Side-chain swaps in a minibinder designed against THEM4

The target was the acyl-coenzyme A thioesterase THEM4 from a Pseudomonadota bacterium.

Target sequence: MLVNDDACFACGKRNPDGLRLEFSYTEDSRKAQTVFVPEKKHQGWQDIVHGGIILTLLDETMAKAAVRNGYTVLTGQIEARFKAPARVQEKLYCEAEVTEVKRSIVYARSSVSTESGLVIAEATAKMVIAKQSSALPELRS

Starting binder sequence: VEKATVIIKVRRDKDGDVRVKIYFDGKYWGDFIFKKASFRNAVFEALKAVDRRIKQEKKEATVKVEFEYEKQ

In silico complex, binder last:
Amino acid sequence: MLVNDDACFACGKRNPDGLRLEFSYTEDSRKAQTVFVPEKKHQGWQDIVHGGIILTLLDETMAKAAVRNGYTVLTGQIEARFKAPARVQEKLYCEAEVTEVKRSIVYARSSVSTESGLVIAEATAKMVIAKQSSALPELRS
Amino acid sequence: VEKATVIIKVRRDKDGDVRVKIYFDGKYWGDFIFKKASFRNAVFEALKAVDRRIKQEKKEATVKVEFEYEKQ
């Protein structure tokens, strides 16, 4: 059984070092959305947000879109295109939606942009619909 | 600007270590073994190596990360 213990790095409320992302949804439930302001501790290069943080935003938002549409999922593959550097302290808007559900796979897309509309990164994912319990430590990272 | 495709394959082995294989433009580039690490930390470290090479070669990149989960 997949267990959410709230220690998830992206959205876990019990992870003091996590991002603690909160998600909202459009009225038609097609899009999941979050807003994140990166801090110094999230940098890779000086004052540039680490690509892993950007990837986490993209991935978790797509997972939330899947959950909103009734699917408990594990990311099987994520493909990200990094288009511009994100700056520490610059507000980031991430949104995602499910694009297709086929067999046991949820397909989704997401993007991260700044307040000015600059696209930082875009991603697509293939997410496996979970059908049985398993101990997957990746869900606690 | 030339574009590169980077594939990062991530799995946990039987000893609980995370193994990461990186392919650059379809060619095997290297392995990394992270002792008792999370997939997230392993991907973070892999992305550091990828960023260094992309910068060195002056390319833009699409990065694909694939996760292999063991079936119970």

Every structure and binding outcome below was predicted by computer modelling, and none was measured.

Round 1. Per the model, Arg40Glu together with Phe44Ala probably lowered affinity for the target. Both positions lay on the binder's helix, where Arg40 had rested against target Phe9, and Phe44 against target His50, Gly52 and Ile53. The variant could not be placed reliably, so its contacts were unknown. Reversing a charge or removing a large ring could each have done harm, and the starting design remained the running best.

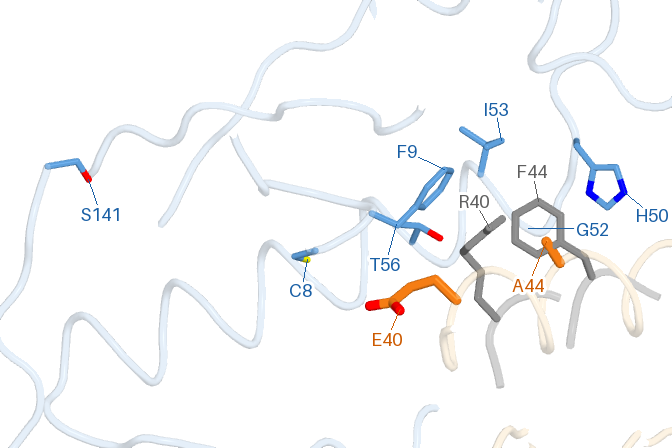
Arg40Glu and Phe44Ala near target Phe9, His50, Gly52 and Ile53, with old side chains in gray, new ones in orange and target residues in blue. Only one of the repeated predictions is pictured each time, with dashes for its possible hydrogen bonds; the description keeps to bonds found in a majority of the models.

Round 2. From what the model said, Lys64Arg likely enhanced binding. Position 64 sat on the binder's fourth strand, which paired with a target strand, and both lysine and arginine lay against target Gln77 and Glu79. The unchanged contacts did not explain the gain, although arginine's broad, charged tip may have suited these polar neighbours better. The swap was carried forward.

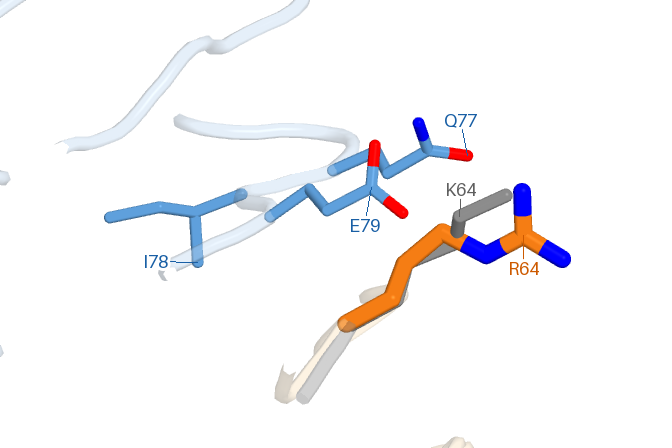
Lys64Arg beside target Gln77, Ile78 and Glu79.

Round 3. Were the binder to take on Leu47Ala, the predicted result would be a large loss of binding. Leu47 had reached from the binder's helix to target Leu55, and with alanine the model found no dependable arrangement of the complex. A lone methyl group was presumably too short to maintain this hydrophobic contact. Leucine was retained.

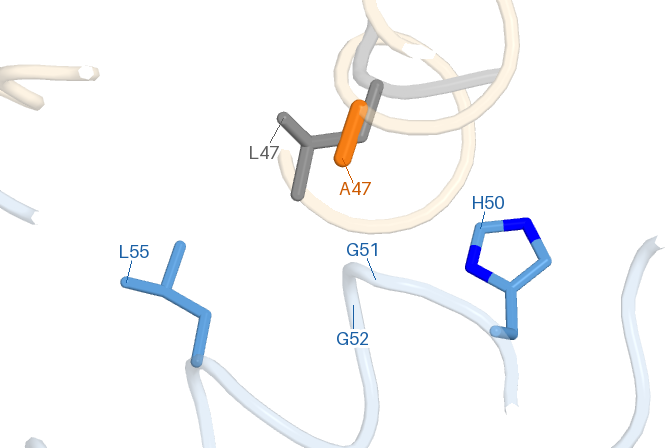
Leu47Ala near target His50, Gly51, Gly52 and Leu55.

Round 4. Given Thr62His, the binder was predicted to bind the target about as well as before. On the pairing strand, Thr62 had touched target Glu79 and Arg81, whereas histidine touched only Arg81. Elsewhere, binder Arg64 gained a salt bridge to Glu79, and binder Tyr69 lost its packing against target Thr75. These changes may have offset one another, and the swap was not kept.

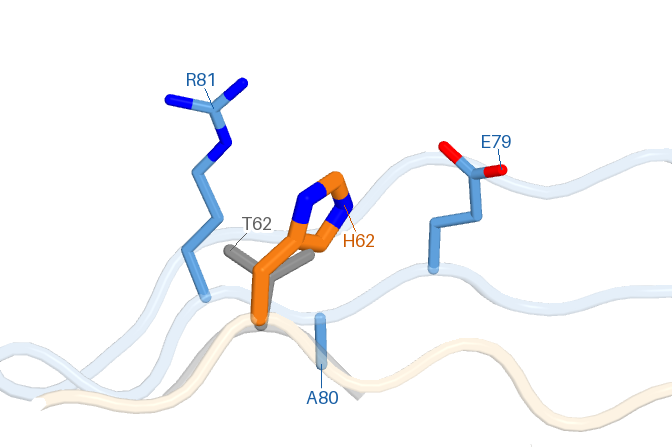
Thr62His beside target Glu79, Ala80 and Arg81.

Round 5. The variant with Arg40Glu and Glu57Ser was expected to bind less tightly than the running best. Glu40 gave up arginine's contact with target Phe9 and found no lasting replacement, while position 57, farther along the helix, had no stable partner on the target in either form. Binder Arg64 gained a salt bridge to target Glu79, but binder Phe67 and Tyr69 lost packing against target Gly76 and Thr75, respectively. Suspicion fell on Glu40, common to rounds 1 and 5, though it was not tested alone. Both swaps were dropped.

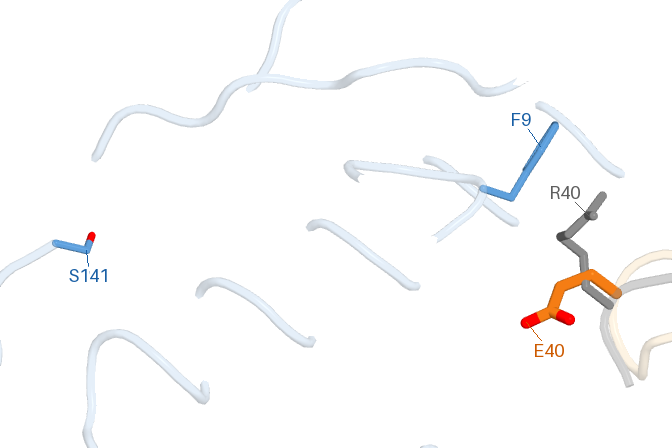
Arg40Glu near target Phe9 and Ser141.

Round 6. With Phe44Leu and Glu57Ser, the modelled association with the target seemed to deteriorate. In the running best, Phe44 had covered target Gly52 and Ile53, but the smaller leucine reached only Gly52. Ser57, like the glutamate it replaced, made no persistent contact. Reduced hydrophobic coverage at position 44 was the likelier cause, and neither swap was adopted.

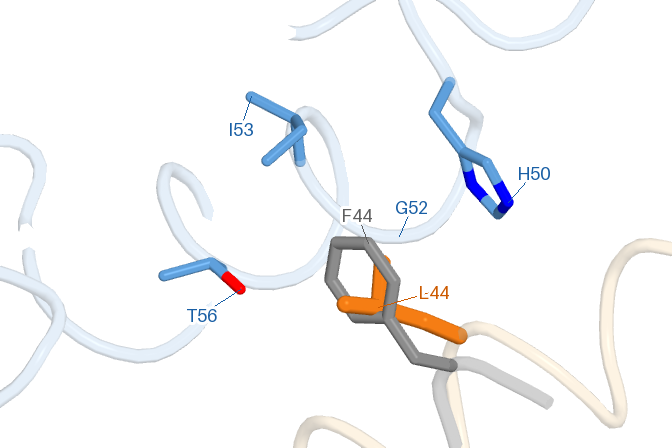
Phe44Leu near target His50, Gly52, Ile53 and Thr56.

Round 7. Per the model, Phe44His probably lowered affinity sharply. The packing of phenylalanine against target Gly52 and Ile53 gave way to a complex too uncertain to interpret. Histidine preserved a flat ring but introduced polar nitrogens, which are costly to bury without hydrogen-bond partners. This suggested that the site valued nonpolar character above ring shape, and Phe44 stayed.

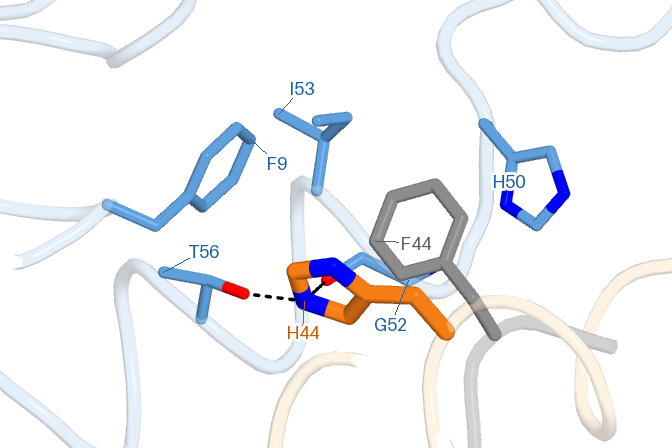
Phe44His near target Phe9, His50, Gly52 and Ile53.

Round 8. From what the model said, Lys48Tyr likely had little effect on binding. Lys48, on the binder's helix, had leaned against His50 in a target loop, and tyrosine merely grazed that residue. The ring apparently added nothing useful, while the reduced contact cost little. The running best was unchanged.

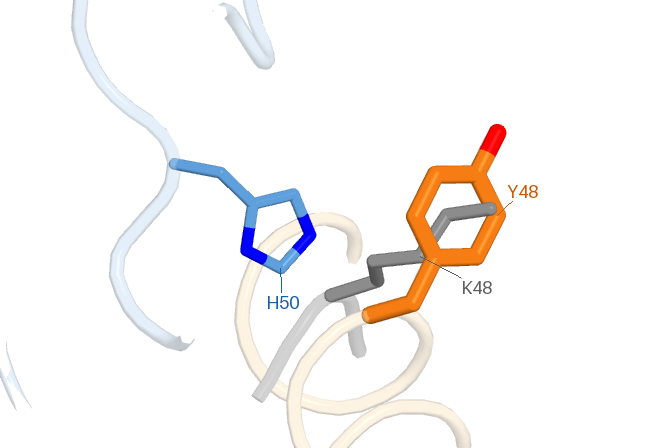
Lys48Tyr beside target His50.

Round 9. Were the binder to take on Glu60Lys, a severe loss of binding would be expected. Glu60, at the start of the pairing strand, had only brushed target Phe82 and Lys83, yet the lysine variant yielded no trustworthy complex. So light a contact could hardly account for the result. More plausibly, the new positive charge was repelled by target Arg81 and Lys83. The swap was discarded.

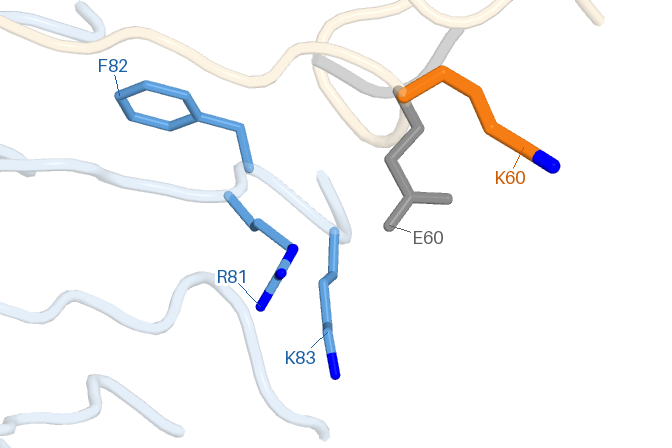
Glu60Lys near target Arg81, Phe82 and Lys83.

Round 10. Given Phe44Leu and Leu47Met, the binder was predicted to bind the target far better. Leu44 kept phenylalanine's contact with target Gly52 and exchanged Ile53 for Phe9. Where Leu47 had met target Leu55, Met47 lay across target Gly51 and Gly52 and reached Phe82. Binder Arg40 also gained a salt bridge to target Asp59, and binder Lys48 a backbone hydrogen bond with target His50. Glycines leave a helix surface open to close approach, and the flexible, unbranched methionine may have let the binder settle against it. Since Phe44Leu had featured in a decline in round 6, any benefit from it probably depended on Met47. Both swaps entered the running best.

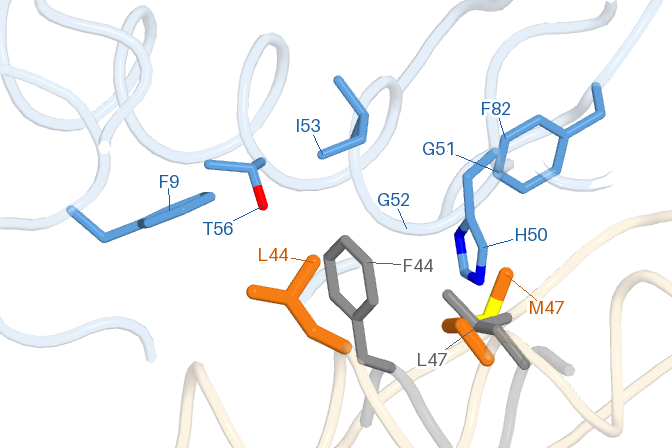
Phe44Leu and Leu47Met near target Phe9, Gly51, Gly52, Ile53 and Phe82.

Round 11. The variant with Arg64Tyr and Tyr69Met was expected to bind much less tightly than the running best. Binder Arg64 had lain against target Gln77 and Glu79. Tyr69, in the loop after the pairing strand, had packed against target Leu74 and Thr75 and hydrogen-bonded to the Thr75 backbone. No reliable placement emerged once both were replaced. Losing the charge beside Glu79 or the tyrosine's polar ring could have been responsible, and neither swap was kept.

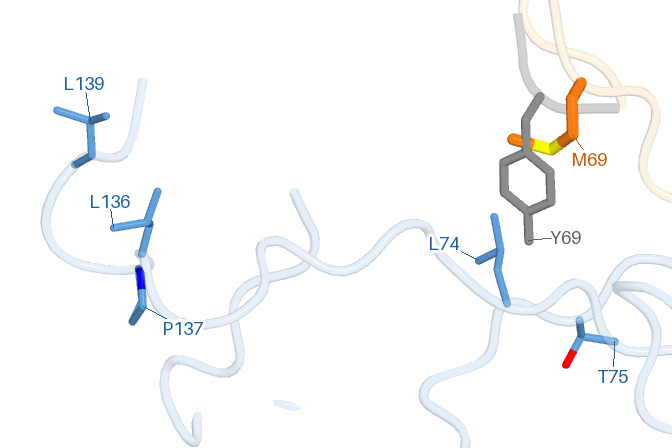
Tyr69Met near target Leu74, Thr75, Leu136, Pro137 and Leu139.

Round 12. With Glu57Ser alone, the modelled association seemed to hold. Neither side chain at this helix position engaged the target consistently. Although the binder had since changed, this supported the inference that the swaps at positions 40 and 44 had driven the declines in rounds 5 and 6. Glu57 was left in place.

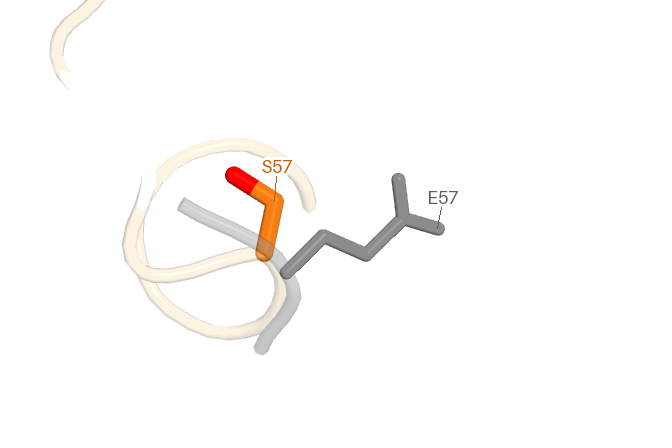
Glu57Ser, with no target residue close enough to be drawn.

Round 13. Per the model, Glu66Pro probably reduced affinity greatly. Binder Glu66 had touched target Gln77 and was flanked by Val65 and Phe67, whose backbones hydrogen-bonded to target Ile78 and Gly76. The proline variant could not be positioned with confidence. Proline lacks an amide hydrogen and restricts backbone geometry, so it probably distorted the strand that presented those bonds. It was rejected.

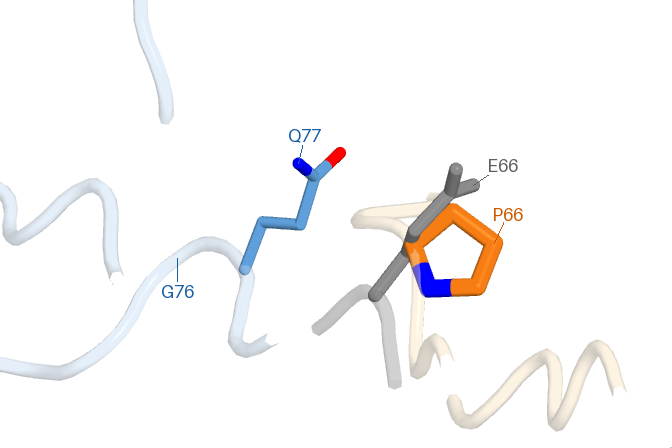
Glu66Pro near target Gly76 and Gln77, with the variant laid onto the earlier design's pose.

Round 14. From what the model said, Glu60Tyr likely left binding about the same. By this stage, binder Glu60 formed a salt bridge with target Arg81, and tyrosine traded it for packing against target Lys83. Taken with round 9, this suggested that the position could do without a negative charge but was poorly suited to a positive one. The swap was not carried forward.

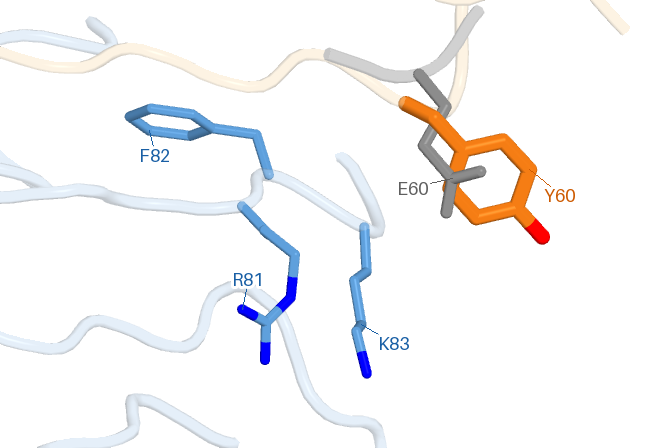
Glu60Tyr near target Arg81, Phe82 and Lys83.

Round 15. Were the binder to take on Lys55Arg, the model foresaw essentially no change in binding. Both side chains extended from the binder's helix to lie against Trp45 in a target loop. Each offers a long stem and a positive tip, features that suit a tryptophan ring, which may explain their equivalence. Lysine remained.

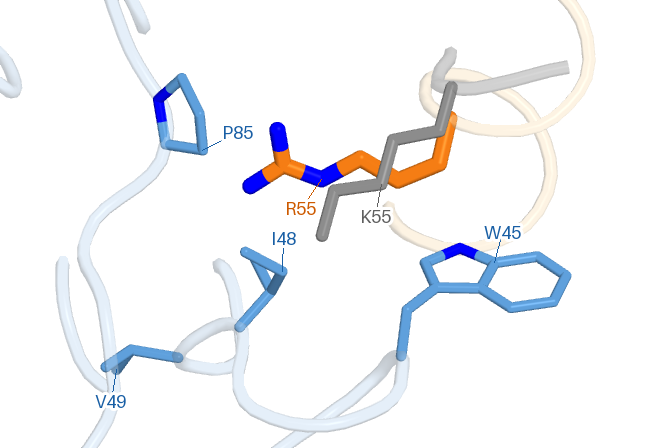
Lys55Arg near target Trp45, Ile48 and Val49.

Round 16. Given the reversion Met47Leu, the binder was predicted to bind the target far worse. Met47 had packed against target Gly51, Gly52 and Phe82, whereas leucine only skimmed His50, Gly51, Gly52 and Leu55. Binder Leu44 also lost target Phe9, and binder Lys48 lost its backbone hydrogen bond with His50. This single swap showed that the predicted gain of round 10 required methionine, perhaps because branched leucine kept the helix from seating closely. Met47 was preserved.

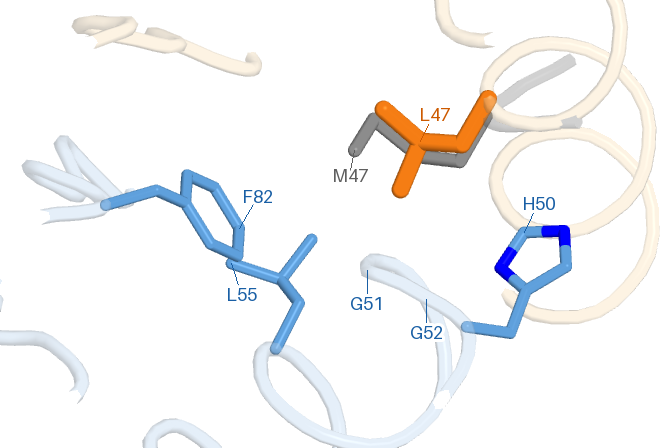
Met47Leu near target His50, Gly51, Gly52, Leu55 and Phe82.

Round 17. The variant with Asp51Val and Glu68Gln was expected to bind far less tightly than the running best. On the binder's helix, Asp51 had lightly touched target Trp45, His50 and Gly51, while valine packed against Trp45 alone. The backbone hydrogen bond between binder Lys48 and His50 disappeared. Strand position 68 had no regular target contact before or after, so removing a polar group beside the target loop was the likelier, though unproven, cause. Both swaps were set aside.

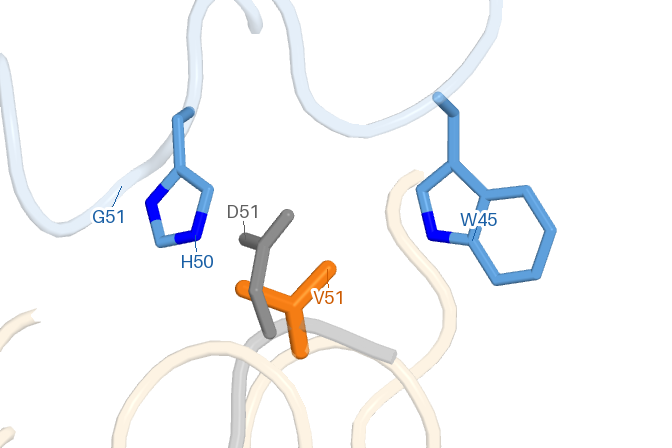
Asp51Val near target Trp45, His50 and Gly51.

Round 18. With Arg40Lys, the modelled association seemed to improve. Binder Arg40 had by now formed salt bridges with Asp59 and Glu60 on the target's helix, and lysine maintained both. Farther along the binder's helix, Lys55 gained a hydrogen bond to the backbone of target Val49. The slimmer side chain may have permitted a better fit while still matching the acidic patch, which could also explain why variants with Glu40 had fared poorly. The swap joined the running best.

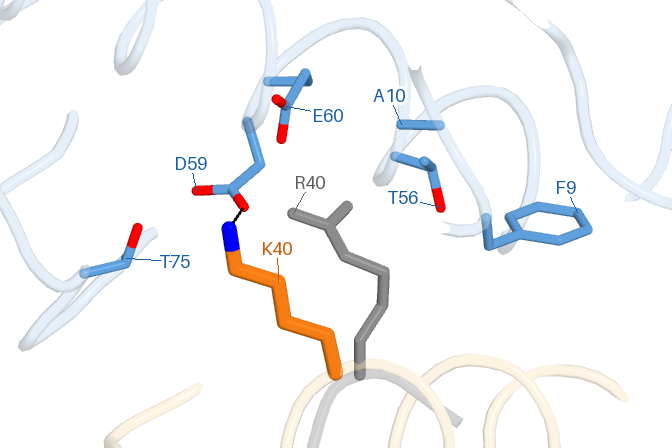
Arg40Lys near target Phe9, Thr56, Asp59 and Glu60.

Round 19. Per the model, Met47Leu together with Val65Ile probably weakened affinity markedly. Binder Met47 had covered target Gly51, Gly52 and Leu55, and binder Val65 had both packed against target Ile78 and shared a backbone hydrogen bond with it. The variant's position on the target was unresolved. Because Met47Leu alone had caused a large predicted loss in round 16, the effect of isoleucine could not be judged. Neither swap was retained.

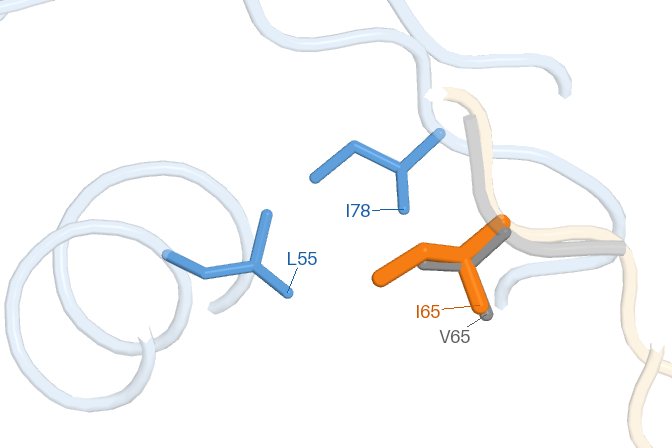
Val65Ile near target Leu55 and Ile78.

The best design overall came from round 18 and carried Arg40Lys, Phe44Leu, Leu47Met and Lys64Arg. It was predicted to bind far better than the starting design, with a confidently modelled interface.

Final binder sequence: VEKATVIIKVRRDKDGDVRVKIYFDGKYWGDFIFKKASFKNAVLEAMKAVDRRIKQEKKEATVRVEFEYEKQ

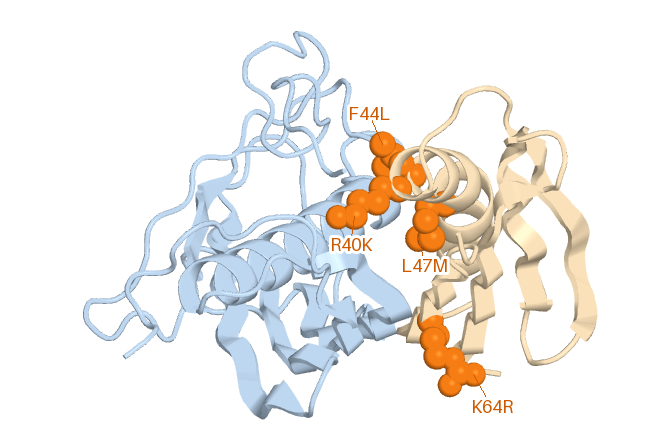
The whole final complex, with the target in pale blue, the binder in pale orange and the side chains that differ from the start as orange spheres.

Against this target, the predictions favored an intact edge strand beside a closely seated helix. Binder Ala61, Val63, Val65 and Phe67 made backbone hydrogen bonds with target Phe82, Ala80, Ile78 and Gly76, respectively, and the last three added nonpolar packing. Arginine was preferred to lysine at binder position 64, over target Gln77 and Glu79. Binder Tyr69 closed off the strand against target Leu74 and Thr75, although its contribution was never isolated.

On the binder's helix, the clearest preference was for flexible, hydrophobic methionine at position 47, over target Gly51, Gly52 and Leu55, accompanied by nonpolar Leu44 against target Phe9 and Gly52. Position 40 favored a positive side chain, lysine above arginine, facing target Asp59 and Glu60. Binder Asp51 hydrogen-bonded to the target Gly51 backbone in the final model, and either lysine or arginine at position 55 suited target Trp45. Binder positions 48, 57 and 62 tolerated the substitutions tried.

The predictions disfavored proline within the pairing strand, alanine or leucine in place of methionine at binder position 47, polar histidine at 44, and lysine at 60 near target Arg81 and Lys83. Less certainly, since they appeared only in paired swaps, they also argued against glutamate at 40 and valine at 51.